# Mutating a minibinder against a bacterial DUF6471 domain-containing protein

Target sequence: MKTKARQFIKSELAKQDINYVKLSKLMIDKGYNENPDTIRTKIHRGSFSFAFLLEVCDSLNINIVCLEKL

Starting binder sequence: SLLEELEKKIKKSSKSKGYKYLFKLVFKSLAILLFMYEDASDEEIDEMADDAEDFYIKRLKKKGKEDLIPELKEIVKEAKNIIKEMKKEA

Predicted starting complex, target first:
Amino acid sequence: MKTKARQFIKSELAKQDINYVKLSKLMIDKGYNENPDTIRTKIHRGSFSFAFLLEVCDSLNINIVCLEKL
Amino acid sequence: SLLEELEKKIKKSSKSKGYKYLFKLVFKSLAILLFMYEDASDEEIDEMADDAEDFYIKRLKKKGKEDLIPELKEIVKEAKNIIKEMKKEA
């Protein structure tokens, strides 16, 4: 279980006032096919890949993983 | 910090703008790895590096920048080695 990564995602969602429905929409807008139920399960169980973490970061426009300038 | 020094080094290099930008993105992923997965084994680092490579390849294809994929693979290989060396010295 990736405890630090899970807590990081939860913290960023809380900081930006984003729930899983809104996160799903942001991810779909970026081309990542994720529905709210799948997002909730991955985050609650900590069963997500590093790629999923990068996709979430990109969707939230976190400076660590921003591809907009490519 | 080490990440800031590596970014400064790549800014001074003769590499293309596309390469330099991609290097910065991969290096920011490295920061995530170092801070959030500090107990990762060499095998887990390899797996996560493969995940990151696939993530960036998919994004490059969507942006029509497939010509950068060989450079991405070189950068991921270098970053993976840097991560493994830094964990041995910690």

The site on the DUF6471 protein is mostly helical. Target residues Phe8, Phe50, Leu53, Leu54, Ile64 and Leu67 provide a hydrophobic surface, accompanied by charged residues such as Lys4 and Asp58. The 90-residue binder initially meets it with helices 2 and 3 and the loop between them.

Each trial mutates the template, meaning the best design so far. All structures and binding outcomes are computational predictions, not experimental measurements.

## 1. I32L

Binder Ile32, in helix 2, rests against target Phe50, Leu53 and Ile64. The calculation is essentially indifferent to leucine here, and the template stays. Leu32 keeps only Ile64, while binder Lys62 gains a hydrogen bond to the target Lys30 backbone, possibly offsetting the lost packing.

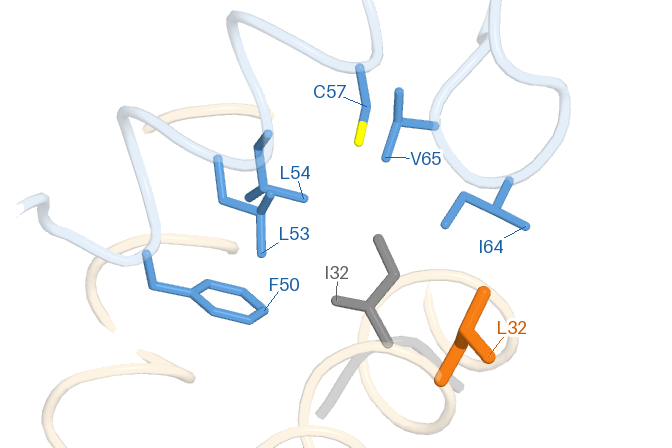
I32L, with the old side chain gray, the new one orange, and target residues including Phe50, Leu53 and Ile64 blue. Here and below, any dashes link polar atoms that lie close in one sampled model; the text counts only contacts that most of the models share.

## 2. D51S and L60Q

In binder helix 3, Asp51 lies against target Phe50, and Leu60 grazes target Leu70. The pair is disfavored by the calculation and dropped. No reliable binding geometry emerges, so contacts cannot show which mutation is responsible.

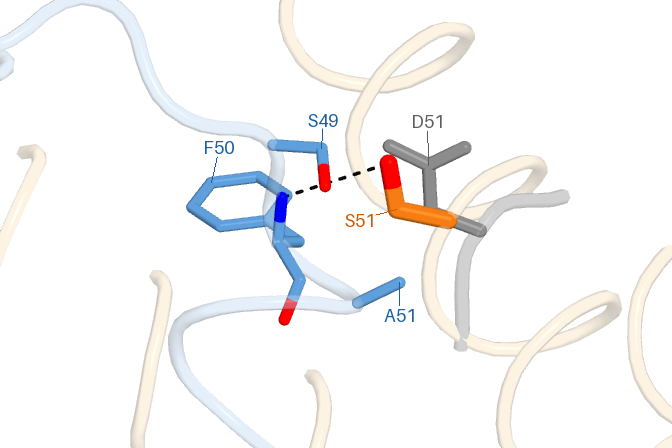
D51S beside target Ser49, Phe50 and Ala51.

## 3. L25I

Leu25 of binder helix 2 contacts target Cys66, Leu67 and Leu70. Predicted binding is about the same with isoleucine, so leucine stays. Ile25 meets target Val65 and Leu67, apparently trading one hydrophobic fit for a comparable one.

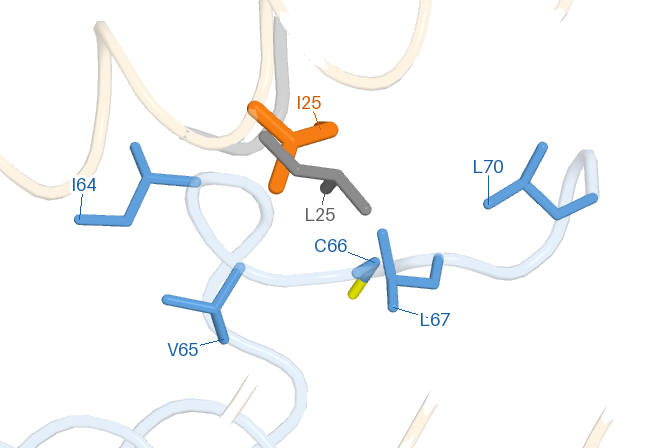
L25I with target Val65, Cys66, Leu67 and Leu70.

## 4. L25R and M48H

Binder Leu25 sits against target Cys66, Leu67 and Leu70, while Met48, in binder helix 3, touches target Phe50. The variant is a poorer predicted binder and is set aside. It has no dependable pose. Both mutations put polar groups against hydrophobic surface, and either could be costly.

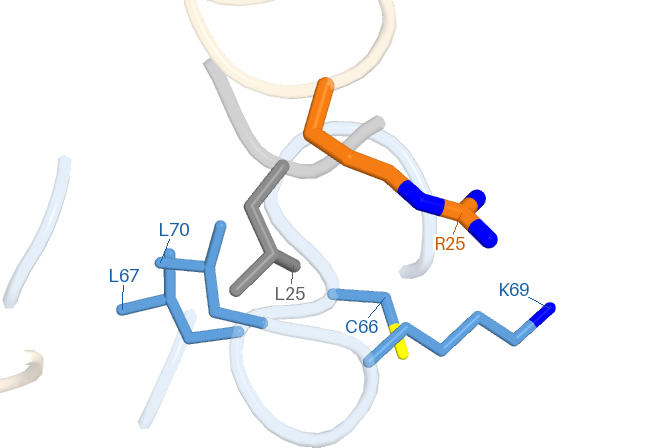
L25R near target Cys66, Leu67, Lys69 and Leu70.

## 5. D51Q

Binder Asp51, which contacts target Phe50, becomes glutamine. The calculation favors this mutation, and it enters the template. Gln51 hydrogen-bonds to the backbone of target Phe50 and Ala51 and rests against Ala51, while binder Phe55 gains contact with target Asp58. The longer, neutral amide probably reaches backbone groups that aspartate cannot.

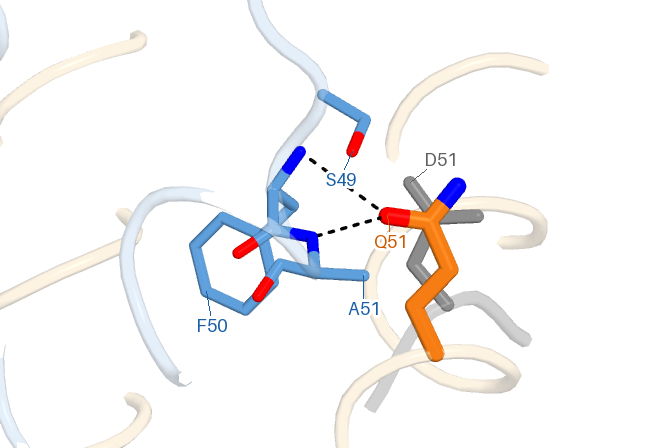
D51Q beside target Ser49, Phe50 and Ala51.

## 6. S29L and A52D

Ser29, in binder helix 2, touches target Ile64 and hydrogen-bonds to its backbone. Ala52, in binder helix 3, contacts target Phe50. This pair gives a far poorer predicted binder and is discarded. The complex cannot be modelled with confidence. Leucine may crowd the interface, or aspartate may bury a charge against the aromatic ring.

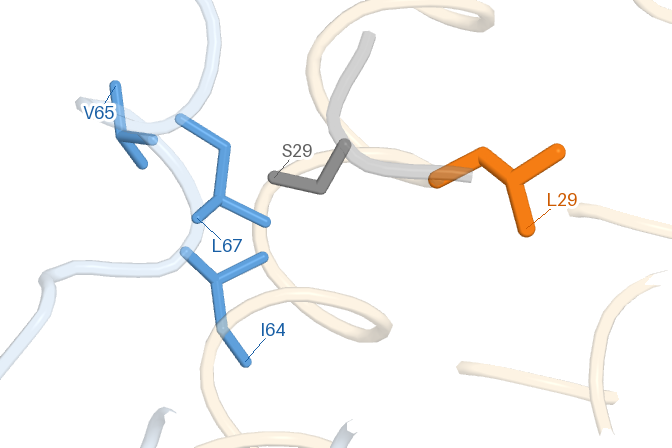
S29L laid onto the template's pose, near target Ile64, Val65 and Leu67.

## 7. L34F and M36L

In binder helix 2, Leu34 has no consistent target contact, whereas Met36 lies against target Lys4, Ala5 and Phe8. The result is a better predicted binder, and both mutations are kept.

Leu36 retains methionine's partners, and Phe34 stays out of steady contact. The pose shifts, bringing binder Ile32 against target Phe50 and Leu53 and drawing binder Ala52 away from Phe50. Leucine, being less flexible, may fill the patch at lower entropic cost, though this trial does not separate the mutations.

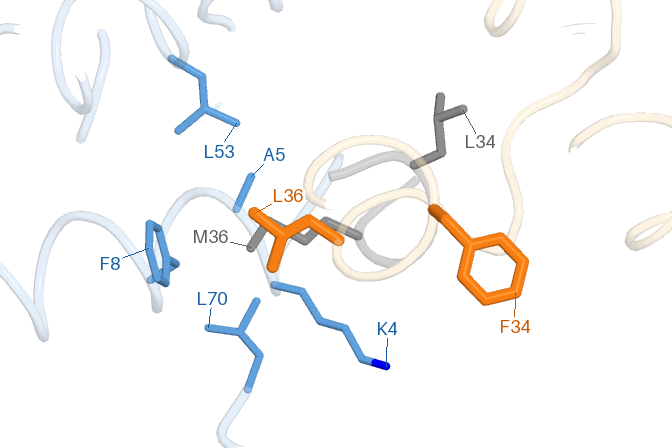
M36L and L34F, with target Lys4, Ala5 and Phe8.

## 8. Q51V

Binder Gln51 touches target Phe50 and Ala51 and hydrogen-bonds to their backbone. Valine is disfavored by the calculation, so glutamine remains. Val51 touches both residues but cannot form those bonds, and in the shifted pose binder Ile32 leaves target Phe50 and Leu53. The amide's hydrogen bonds therefore seem to matter beyond packing alone.

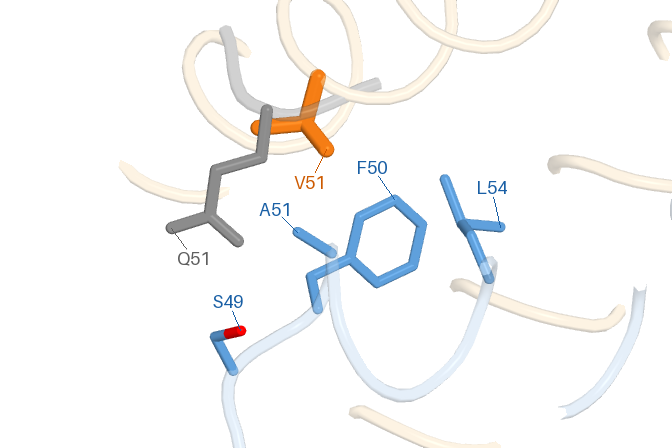
Q51V with target Phe50, Ala51 and Leu54.

## 9. K28F and F35I

In binder helix 2, Lys28 hydrogen-bonds to the target Ile62 backbone, and Phe35 brushes target Lys4. The double mutant is a poorer predicted binder and is not kept. Phe28 contacts target Cys57, Ile62, Asn63 and Ile64, while Ile35 still only skims Lys4. The added packing may not repay the lost hydrogen bond, although F35I could also contribute.

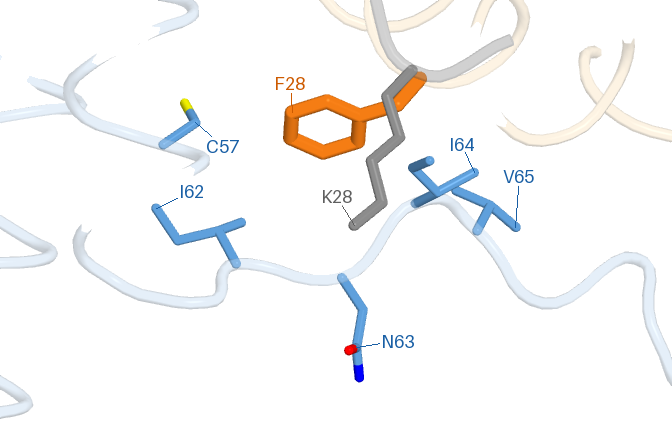
K28F among target Cys57, Ile62, Asn63 and Ile64.

## 10. L36V

Binder Leu36 nestles against target Lys4, Ala5 and Phe8. The calculation disfavors shortening it to valine, and the template stands. Val36 loses Phe8, and binder Ile32 and Tyr37 both lose target Leu53. Valine is probably too short to fill this patch.

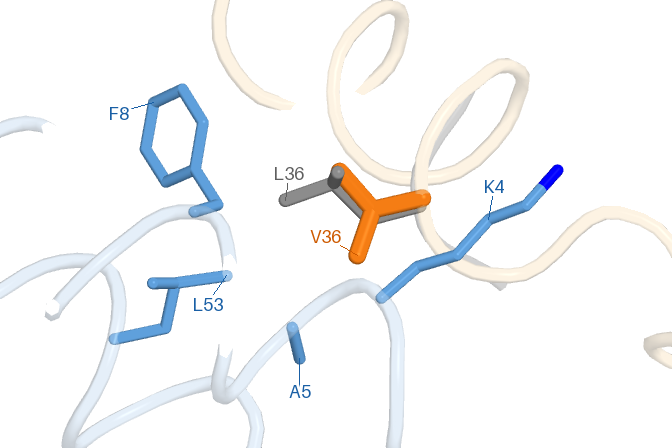
L36V with target Lys4, Ala5, Phe8 and Leu53.

## 11. E38S and A52Y

Glu38, in the binder's loop, forms a salt bridge with target Lys4, and binder Ala52 lightly touches target Phe50 and Leu54. The combination is strongly disfavored by the calculation and dropped.

Ser38 loses the salt bridge, and Tyr52 presses against Phe50 and Leu54. The binder moves, taking its Ile32 off target Phe50 and Leu53. The lost charge pair, a bulky ring wedged into the interface, or both could explain the result.

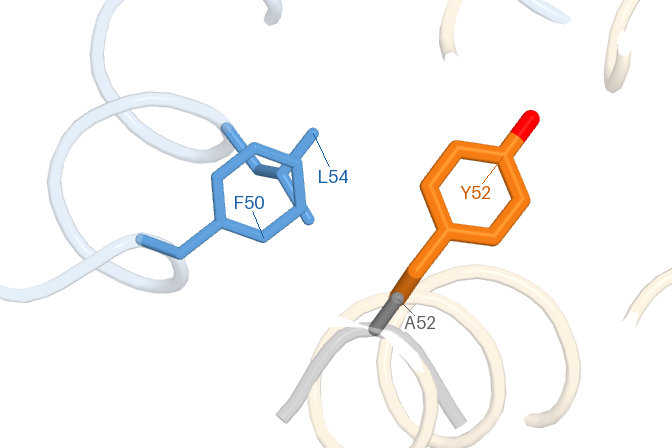
A52Y beside target Phe50 and Leu54.

## 12. E7R and K28F

Glu7, in binder helix 1, has no lasting target contact, while binder Lys28 bonds to the target Ile62 backbone. Together the mutations make a poorer predicted binder, leaving the template unchanged.

Arg7 finds no steady partner. Phe28 spreads over target Leu54, Cys57, Ile62, Asn63, Ile64 and Leu67, and binder Leu36 loses target Lys4. As in trial 9, losing lysine's hydrogen bond is a plausible cause.

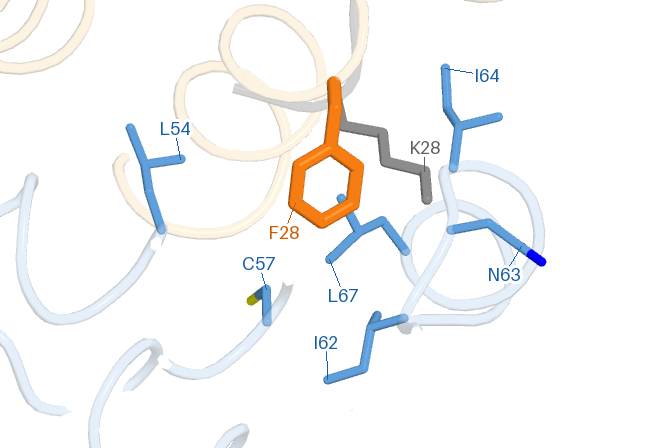
K28F with target Leu54, Cys57, Ile62, Ile64 and Leu67.

## 13. K9R and F34L

Neither Lys9, in binder helix 1, nor binder Phe34 steadily touches the target. The calculation shows no clear preference, so neither mutation is adopted. The new residues also lack steady contacts. Because position 34 reverts without evident cost, M36L probably accounts for the gain in trial 7.

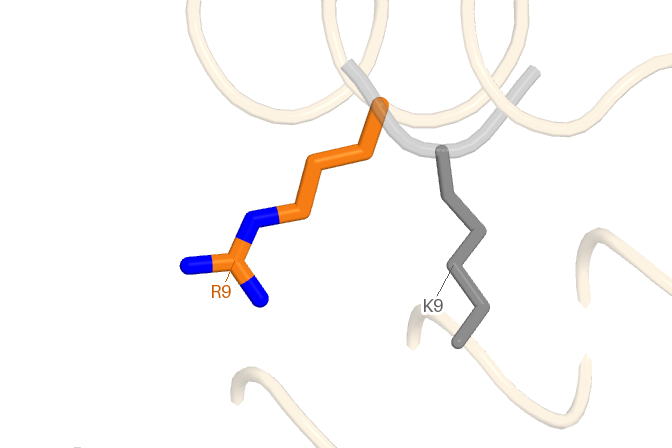
K9R, with no target residue close enough to draw.

## 14. E7R and S29A

Binder Glu7 has no regular target partner, and binder Ser29 now lies against target Leu54. This variant is favored by the calculation and becomes the template.

Ala29 keeps the Leu54 contact, and Arg7 just reaches target Ile64. The binder's Leu3 backbone gains a hydrogen bond to target Glu68, and binder Leu36 adds target Leu67. Alanine favors helices and may suit a nonpolar neighbor better than serine, but neither mutation is tested alone.

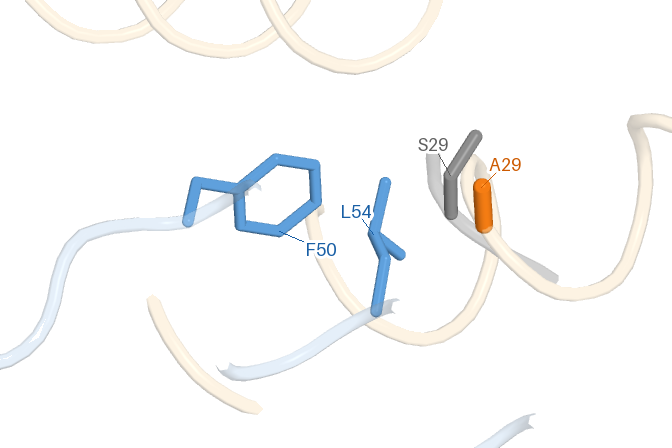
S29A near target Phe50 and Leu54.

## 15. L33I and E53R

Leu33, in binder helix 2, contacts target Phe50, while Glu53, in binder helix 3, has no stable target contact. A better predicted binder results, and both mutations are carried forward. Ile33 still meets Phe50, and Arg53 gains no steady partner, so the contacts do not explain the improvement.

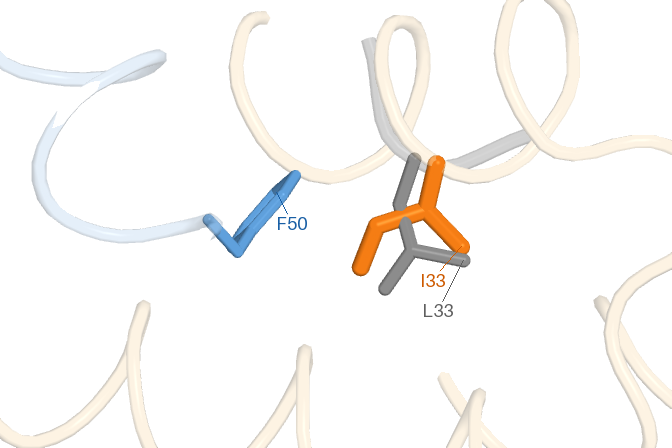
L33I beside target Phe50.

## 16. F27T and K28F

In binder helix 2, Phe27 rests on target Ile64, and Lys28 touches target Ile62 and Ile64 while bonding to the Ile62 backbone. The calculation heavily disfavors the pair, and the template is retained.

Thr27 scarcely reaches Ile64, while Phe28 covers the same target residues as in trial 12. Binder Leu2 and Leu3 lose their backbone hydrogen bonds to target Glu68, and Leu3 leaves target Val65. The mutations together appear to loosen helix 1's hold on the target.

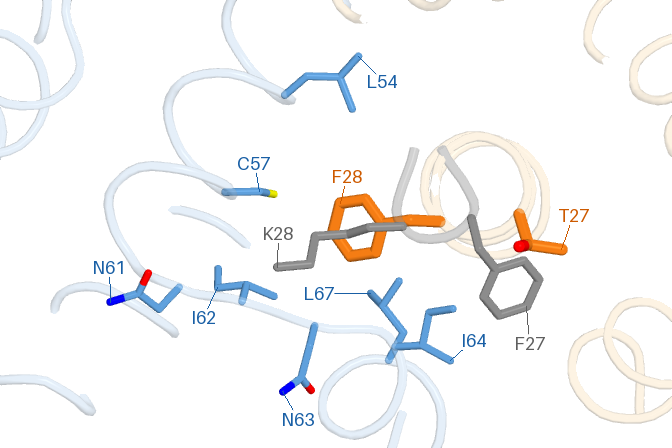
K28F and F27T, with target Leu54, Cys57, Ile62 and Ile64.

## The final design and what the target wants

The best design comes from trial 15 and carries E7R, S29A, L33I, L34F, M36L, D51Q and E53R. It is a far better predicted binder than the starting design, with a confidently modelled interface.

Final binder sequence: SLLEELRKKIKKSSKSKGYKYLFKLVFKALAIIFFLYEDASDEEIDEMADQARDFYIKRLKKKGKEDLIPELKEIVKEAKNIIKEMKKEA

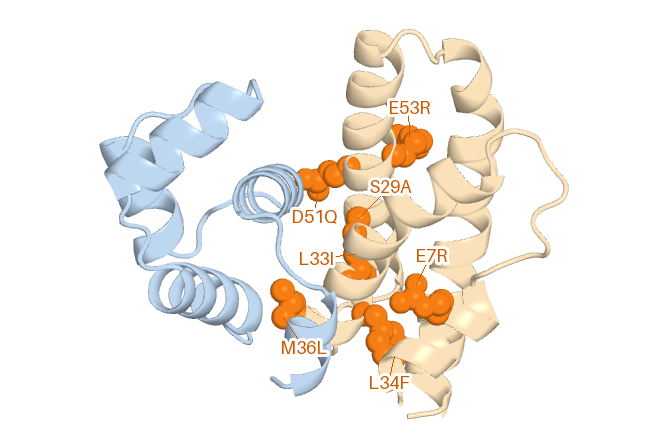
The final complex, with the target pale blue, the binder pale orange, and side chains that differ from the start as orange spheres.

The predictions favor a hydrophobic face around target Phe50, supplied by binder Ile32, Ile33, Tyr37 and Met48. Binder position 36 suits a nonpolar side chain, such as leucine, long enough to reach target Phe8. Binder Ala29 and Phe55 cover target Leu54, while binder Leu3 and Phe27 cover target Ile64.

They also favor polar anchors around that face. The clearest is binder Gln51, bonded to the backbone of target Phe50 and Ala51. Binder Lys28 bonds to the target Ile62 backbone, and the start of binder helix 1 bonds to target Glu68. Binder Glu38 and Arg59 form salt bridges with target Lys4 and Asp58, respectively.

The predictions argue against valine at binder positions 36 and 51. With less certainty, because these mutations come in pairs, they discourage bulky or charged residues at 29 and 52, polar replacements at 25, 27 and 48, and removing the charge at 38. Every variant with phenylalanine at 28 is disfavored despite its broader packing, which suggests keeping lysine and its backbone hydrogen bond there.